The starting design was a 125-residue nanobody modelled against a DivIVA domain-containing protein from Streptosporangiaceae, lying across a mostly helical patch. All structures and effects on binding here came from computational prediction, with nothing measured.

Target: MRDRHLVDDVNEPASRYAFDVVMRGYDRHLVHDLLQRVEKTLTGTANELERITPDAIRMAKLKVAFRGYHRSQVDAALLDCVRRLEKA

Starting nanobody: EVQLVESGGGLVEAGGSLRLSCVASGLRLWLYAVAWFRQVPGQEREFVSHINRAGDRTYYADSVKGRFTISRDNAKNAMYLQMNELKPDDTAVYYCAALADRDADYPRPESYDFWGQGTQVTVSS

Predicted starting complex, target first:
Amino acid sequence: MRDRHLVDDVNEPASRYAFDVVMRGYDRHLVHDLLQRVEKTLTGTANELERITPDAIRMAKLKVAFRGYHRSQVDAALLDCVRRLEKA
Amino acid sequence: EVQLVESGGGLVEAGGSLRLSCVASGLRLWLYAVAWFRQVPGQEREFVSHINRAGDRTYYADSVKGRFTISRDNAKNAMYLQMNELKPDDTAVYYCAALADRDADYPRPESYDFWGQGTQVTVSS
Repeated sequence: MRDRHLVDDVNEPASRYAFDVVMRGYDRHLVHDLLQRVEKTLTGTANELERITPDAIRMAKLKVAFRGYHRSQVDAALLDCVRRLEKA
Repeated sequence: EVQLVESGGGLVEAGGSLRLSCVASGLRLWLYAVAWFRQVPGQEREFVSHINRAGDRTYYADSVKGRFTISRDNAKNAMYLQMNELKPDDTAVYYCAALADRDADYPRPESYDFWGQGTQVTVSS
């Protein structure tokens, strides 16, 4: 309950990846959006605007926020995402 | 806008050392395989060194093995070439290049997606 109103889905990942929230980490909304698009693309449920390619991940801009996801953890997840998309 | 920018070139005496840097913007360099090439005017670009996307496999041209070391710093979005025991034959323009291919060996120059503008290395005797 506590996370649905103020954070929407950002801090409730029931996903393959988990990240620490740290000072000066990647913006959590941007990371969540990127990972959600990856999962939708892999499951064939992404619409035209949601579909994402390995190149889009390689070039995506993830700005640093005051509180955000641990950057090296996200970086490792992005490599995994690229590898998963390449095998699909 | 994707850019790869080399630096660290210059004039050095034979036997000396240089460290080249390649800093990327507009892309996450650690999600590419990355390489150094070099070129002498009038010749084709020559492979020097390559590090795979994961960063756990490195390759070197025979002419530079044991003297050059490729490395990468993901936090700085950068790749480096440490060049030791430099010889006059190492004189060339050095280029960094990036390739999205997941498992390629060091492919031909025409296979790389992005290239830097080059940095001159001159080794005097």

Numbering runs sequentially along each chain, without an antibody scheme. The binder's CDR1 (Arg28, Trp30, Leu31, Tyr32) lay against target Ile57, Arg58, Ala60, Leu62, Asp75, Leu78 and Leu79. Arg53 in CDR2 formed a salt bridge with target Glu86. Ala100 in CDR3 met target Arg58, while Phe114 and framework Val2 rested on target Met59.

The first variant combined p.Tyr32Phe and p.Ala100Arg. Both old residues packed against target Arg58, and Ala100's backbone hydrogen-bonded to it. The pair was predicted to favor binding and became the working design. Those contacts survived, and Arg100 added a salt bridge to target Asp55, though binder Arg28 lost some packing. The bridge may have outweighed repulsion from Arg58, but neither change was isolated.

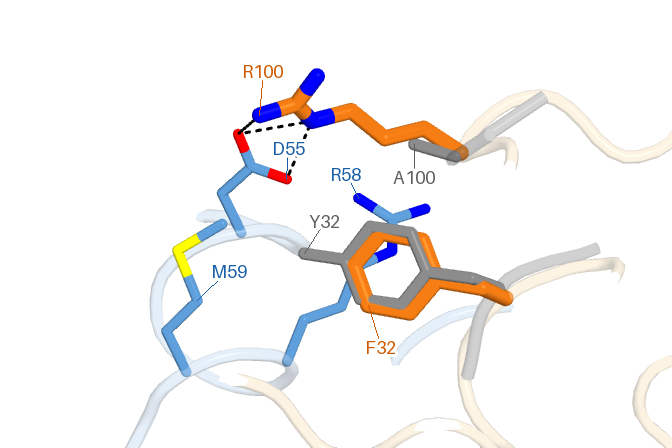
p.Ala100Arg and p.Tyr32Phe near target Asp55, Arg58 and Met59, with old side chains gray, new ones orange and target residues blue. Only one of the repeated predictions is pictured each time, with dashes for its possible hydrogen bonds; only those that persist from model to model count as bonds in the text.

Next, p.Arg28Tyr and p.Arg100Tyr replaced one arginine that hydrogen-bonded to the backbone of target Arg58 and Ala60, and another that paired with target Asp55. The model suggested greatly hindered recognition and found no reliable pose. Tyrosine cannot form that salt bridge and may have crowded position 28, so either could be responsible.

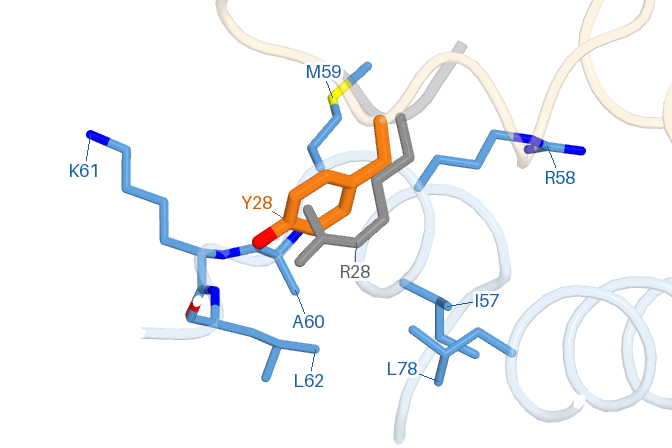
p.Arg28Tyr laid onto the earlier pose, near target Arg58, Ala60 and Leu62.

With Arg100 still in place, p.Arg28Asn shortened the CDR1 residue lying by target Arg58, Ala60 and Leu62. The model expected binding to rise sharply, and this became the working design. Asn28 hydrogen-bonded to the backbone of target Ile57, Arg58 and Ala60, and binder Trp30 gained packing on target Leu62, although binder Leu31 lost a hydrogen bond. A short, neutral amide probably suited the exposed backbone where that helix ends.

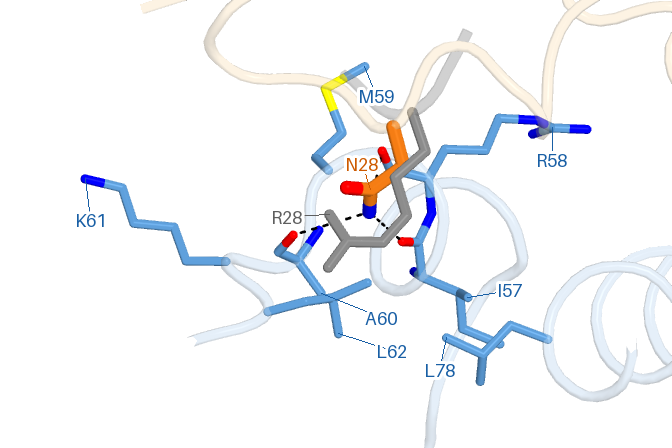
p.Arg28Asn beside target Ile57, Arg58, Ala60 and Leu62.

In CDR3, p.Arg102Leu replaced a residue that only grazed target Glu86. The predicted outcome was a large loss. Leu102 made no lasting target contact, and the contacts do not explain so big a drop. Perhaps leucine affected the loop itself.

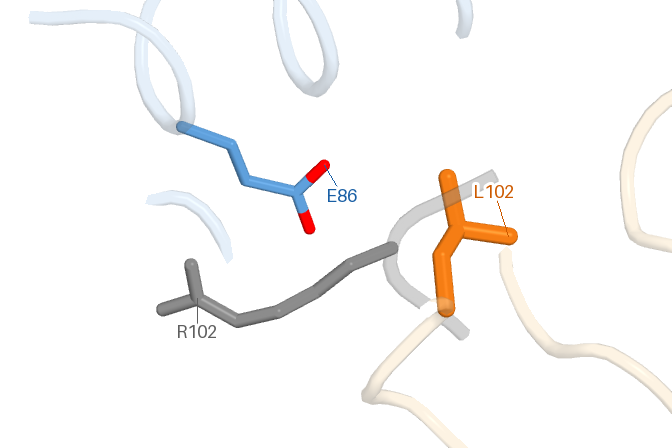
p.Arg102Leu near target Glu86.

Together, p.Asn28Asp and p.Arg100Gln altered the amide bonded to the target backbone and the partner of target Asp55. The prediction was much poorer binding, with no dependable pose. Aspartate's side chain cannot donate hydrogen bonds to backbone carbonyls, and glutamine lacks the charge for a salt bridge. Either could have mattered.

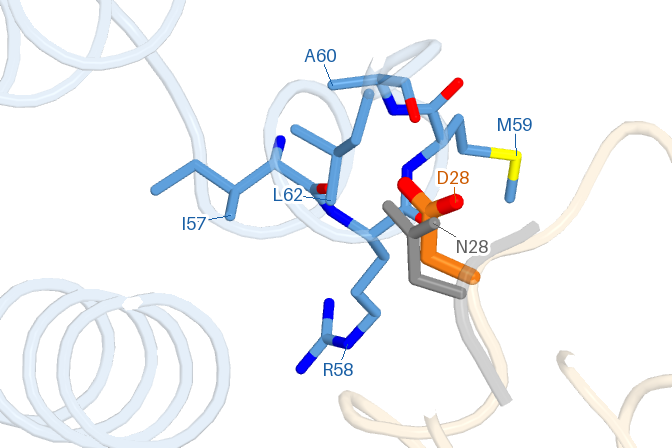
p.Asn28Asp laid onto the earlier pose, beside target Ile57, Arg58 and Ala60.

Another variant carried p.Trp30Ile and p.Arg100Glu. Trp30 had packed on target Leu62 and Asp75 and hydrogen-bonded to the latter's backbone, while Arg100 paired with target Asp55. These changes were predicted to strongly disfavor binding, and the nanobody could not be placed with confidence. Glutamate may have repelled Asp55, or isoleucine may have covered too little surface.

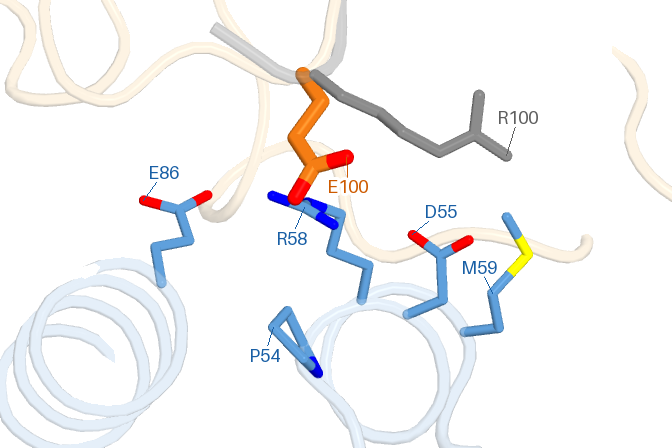
p.Arg100Glu laid onto the earlier pose, near target Asp55 and Arg58.

Then p.Leu31Asn replaced the CDR1 leucine nestled among target Ile57, Arg58, Leu79 and Val82. The model suggested severely hindered recognition and gave no trustworthy pose. A polar amide probably paid to shed its water in this largely hydrophobic site without finding partners.

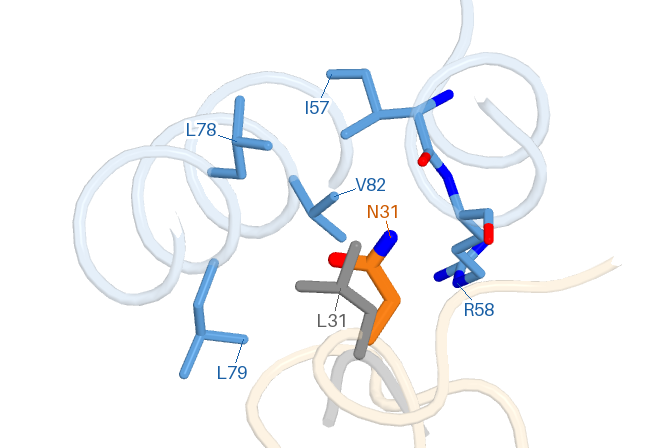
p.Leu31Asn laid onto the earlier pose, among target Ile57, Arg58, Leu79 and Val82.

The change p.Asp103Pro affected a CDR3 residue with no consistent target contact. Binding was expected to fall. Pro103 made no such contact either, so the interface offers no explanation, though proline may have constrained the loop unfavorably.

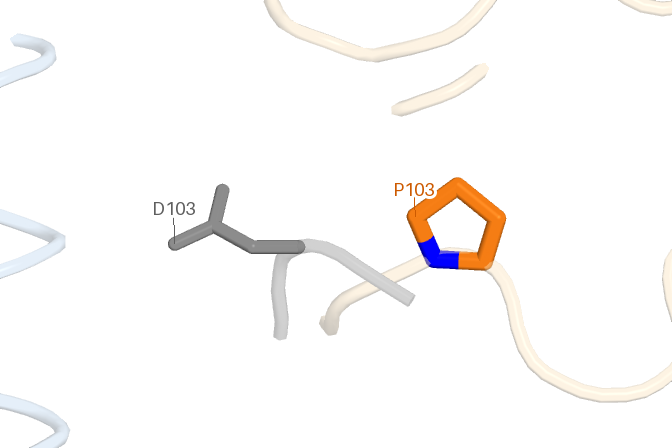
p.Asp103Pro, with the old binder laid onto the new pose and no target residue close enough to draw.

Back in CDR1, p.Asn28Tyr and p.Phe32Tyr replaced the amide bonded to the target backbone and a ring resting on target Arg58. The computed outcome was a heavy loss, without a credible pose. Tyr32 had been accommodated in the starting design, so suspicion falls on bulky Tyr28, though it was never tested alone.

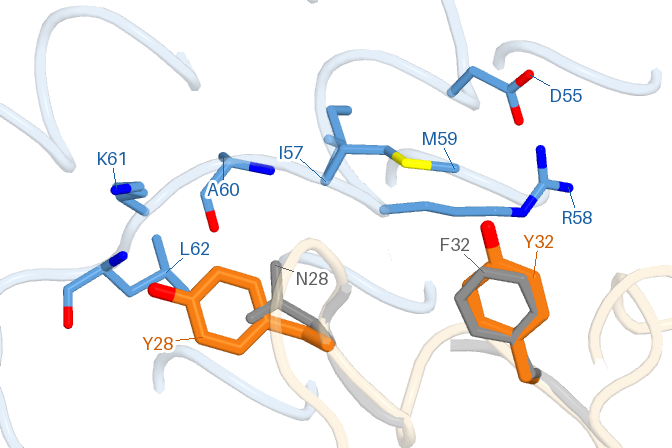
p.Asn28Tyr and p.Phe32Tyr laid onto the earlier pose, near target Ile57, Arg58 and Ala60.

On its own, p.Trp30Phe shrank the ring lying against target Leu62 and Asp75. The prediction pointed to better binding, and this became the working design. Phe30 gave up the hydrogen bond to Asp75's backbone but kept both packing contacts and added target Leu78. The smaller ring probably settled more snugly against the leucines.

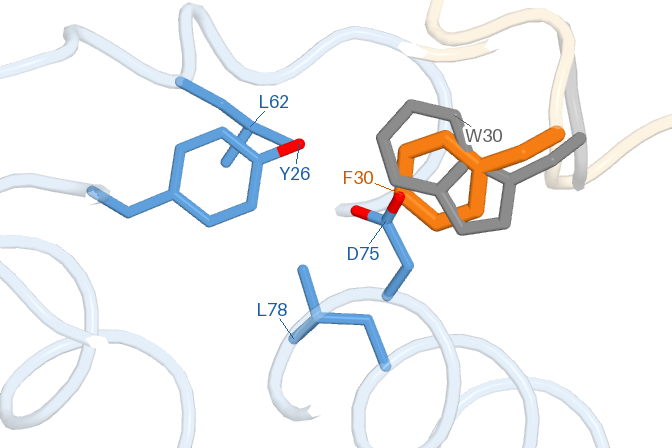
p.Trp30Phe among target Tyr26, Leu62, Asp75 and Leu78.

Next came p.Phe30Val with p.Leu31Tyr. Phe30 had covered target Leu62, Asp75 and Leu78, and Leu31 had met target Ile57, Arg58, Leu79 and Val82. The pair was predicted to disfavor binding heavily, leaving the pose uncertain. Valine may have underfilled one site, tyrosine may have overfilled the other, or both.

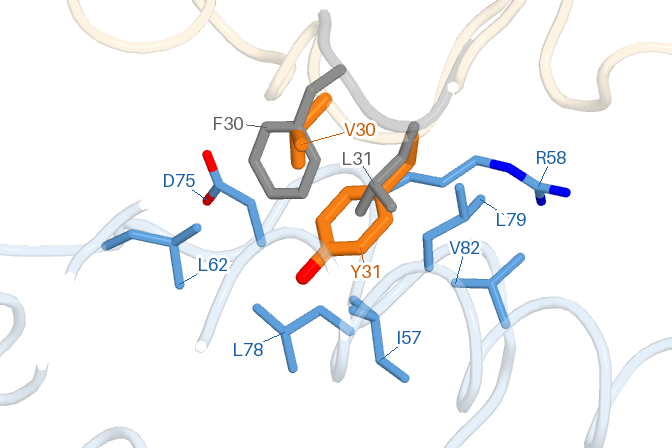
p.Leu31Tyr and p.Phe30Val laid onto the earlier pose, near target Ile57, Leu62, Leu78 and Leu79.

The change p.Leu27Tyr enlarged a CDR1 residue that just brushed target Arg58 and Met59. The model suggested much weaker recognition. Tyr27 packed on both, but binder Phe114 lost its contact with Met59. The ring may have gained its contacts by disturbing the surrounding fit.

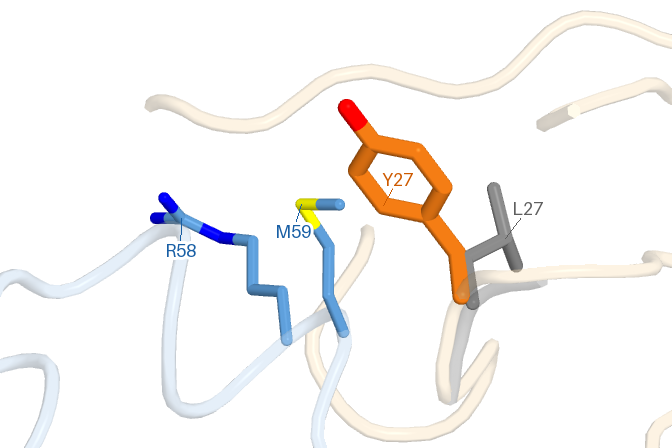
p.Leu27Tyr beside target Arg58 and Met59.

Combining p.Leu27Ile and p.Asn28Arg altered that same lightly contacting leucine and the amide bonded to target Ile57, Arg58 and Ala60. Binding was expected to fall steeply. Ile27 packed on target Met59 and Arg28 hydrogen-bonded to target Tyr26, but the Ile57 bond vanished. Binder Phe30 also left target Leu62 and Leu78, and binder Phe114 left Met59. This fits the earlier preference for Asn28, although Ile27 may have contributed.

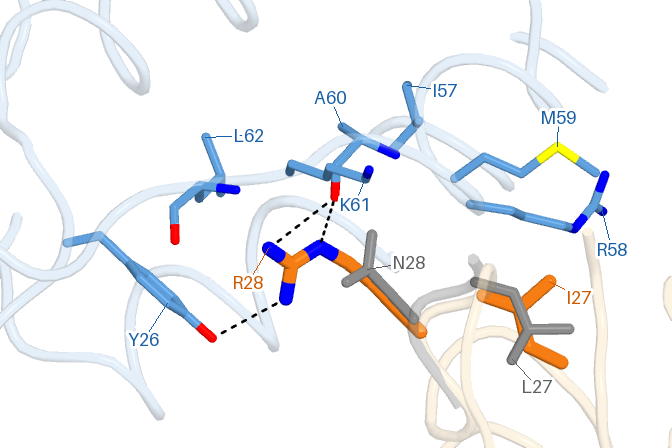
p.Asn28Arg and p.Leu27Ile near target Tyr26, Ile57, Arg58 and Met59.

With p.Arg102Thr, the CDR3 arginine skimming target Glu86 was replaced again. The predicted outcome was essentially no change, and Arg102 stayed. Thr102, like Leu102, had no stable target contact. The arginine therefore seemed dispensable, and the earlier drop more likely reflected something about leucine.

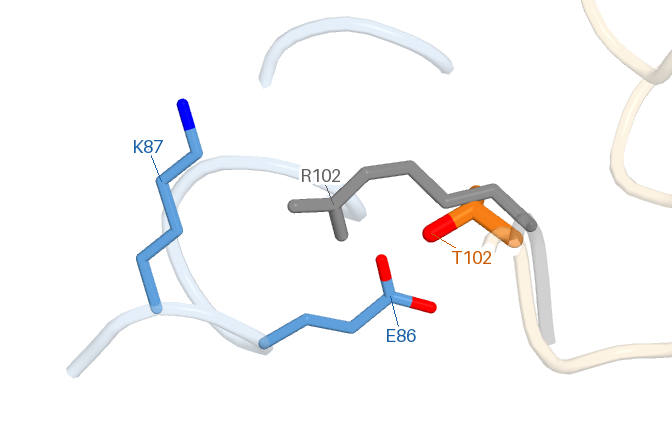
p.Arg102Thr near target Glu86 and Lys87.

In CDR2, p.Arg53Val removed an arginine that paired with target Glu86 and packed on target Leu79, close to the like charges of target Arg58 and Arg83. The prediction suggested roughly unchanged binding, so Arg53 was kept. Val53 still touched Leu79, binder Asp101 gained a salt bridge to Arg83, and binder Arg100 lost packing on target Asp55. Reduced repulsion and the new bridge may have offset the losses.

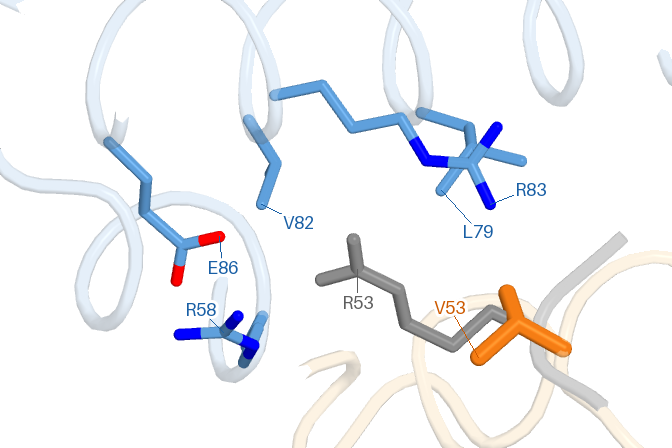
p.Arg53Val near target Arg58, Leu79, Arg83 and Glu86.

The change p.Asn28Gln added one methylene to the amide bonded to the backbone of target Ile57, Arg58 and Ala60. It was predicted to strongly disfavor binding. Gln28 kept contacts with target Arg58, Ala60 and Leu62 but lost the Ile57 hydrogen bond, suggesting that reach mattered as well as chemistry.

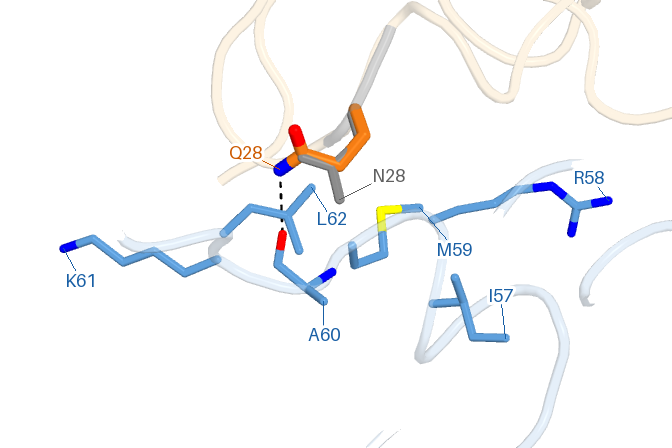
p.Asn28Gln beside target Ile57, Arg58, Ala60 and Leu62.

With p.Leu31Ile, an isomer replaced the leucine packed among target Ile57, Arg58, Leu79 and Val82. The model suggested greatly hindered recognition and settled on no convincing pose. Hydrophobicity alone was apparently insufficient, perhaps because branching nearer the backbone spoiled the fit.

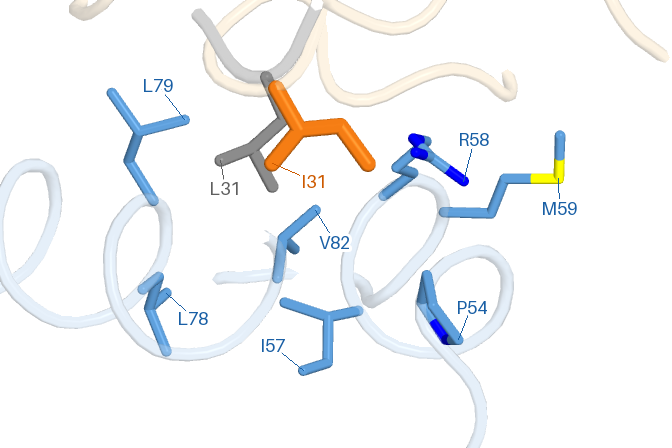
p.Leu31Ile laid onto the earlier pose, among target Ile57, Arg58, Leu79 and Val82.

The best design overall carried p.Arg28Asn, p.Trp30Phe, p.Tyr32Phe and p.Ala100Arg. It had a confidently modelled interface and was predicted to bind far better than the start.

Final nanobody: EVQLVESGGGLVEAGGSLRLSCVASGLNLFLFAVAWFRQVPGQEREFVSHINRAGDRTYYADSVKGRFTISRDNAKNAMYLQMNELKPDDTAVYYCAALRDRDADYPRPESYDFWGQGTQVTVSS

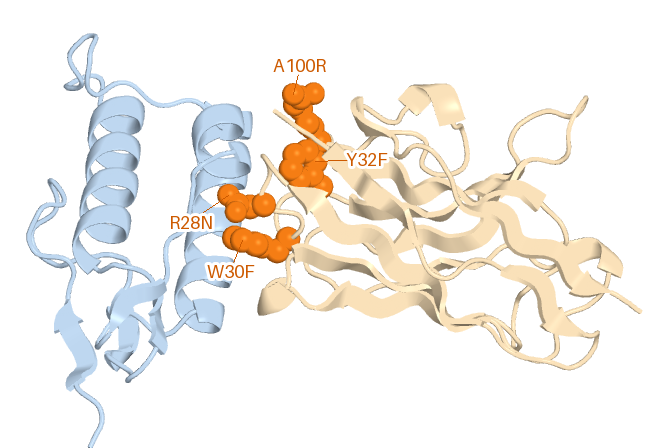
The final complex, with the target pale blue, the binder pale orange and side chains that differ from the start as orange spheres.

Against this target, the predictions favor a closely fitted CDR1. Binder position 28 wants asparagine, short and neutral, to hydrogen-bond with the backbone of target Ile57, Arg58 and Ala60. Position 30 prefers phenylalanine against target Leu62 and Leu78, and position 31 wants leucine among target Ile57, Leu79 and Val82. Phe32 on target Arg58 and Arg100 paired with target Asp55 belong to the favored set, though their separate contributions remain unknown. Binder Val2 and Phe114 complete the interface at target Met59, while position 53 tolerated valine and 102 tolerated threonine. The predictions argue against longer side chains at 28, polar or beta-branched ones at 31, tyrosine at 27, and leucine at 102 or proline at 103, even though those CDR3 positions hardly meet the target.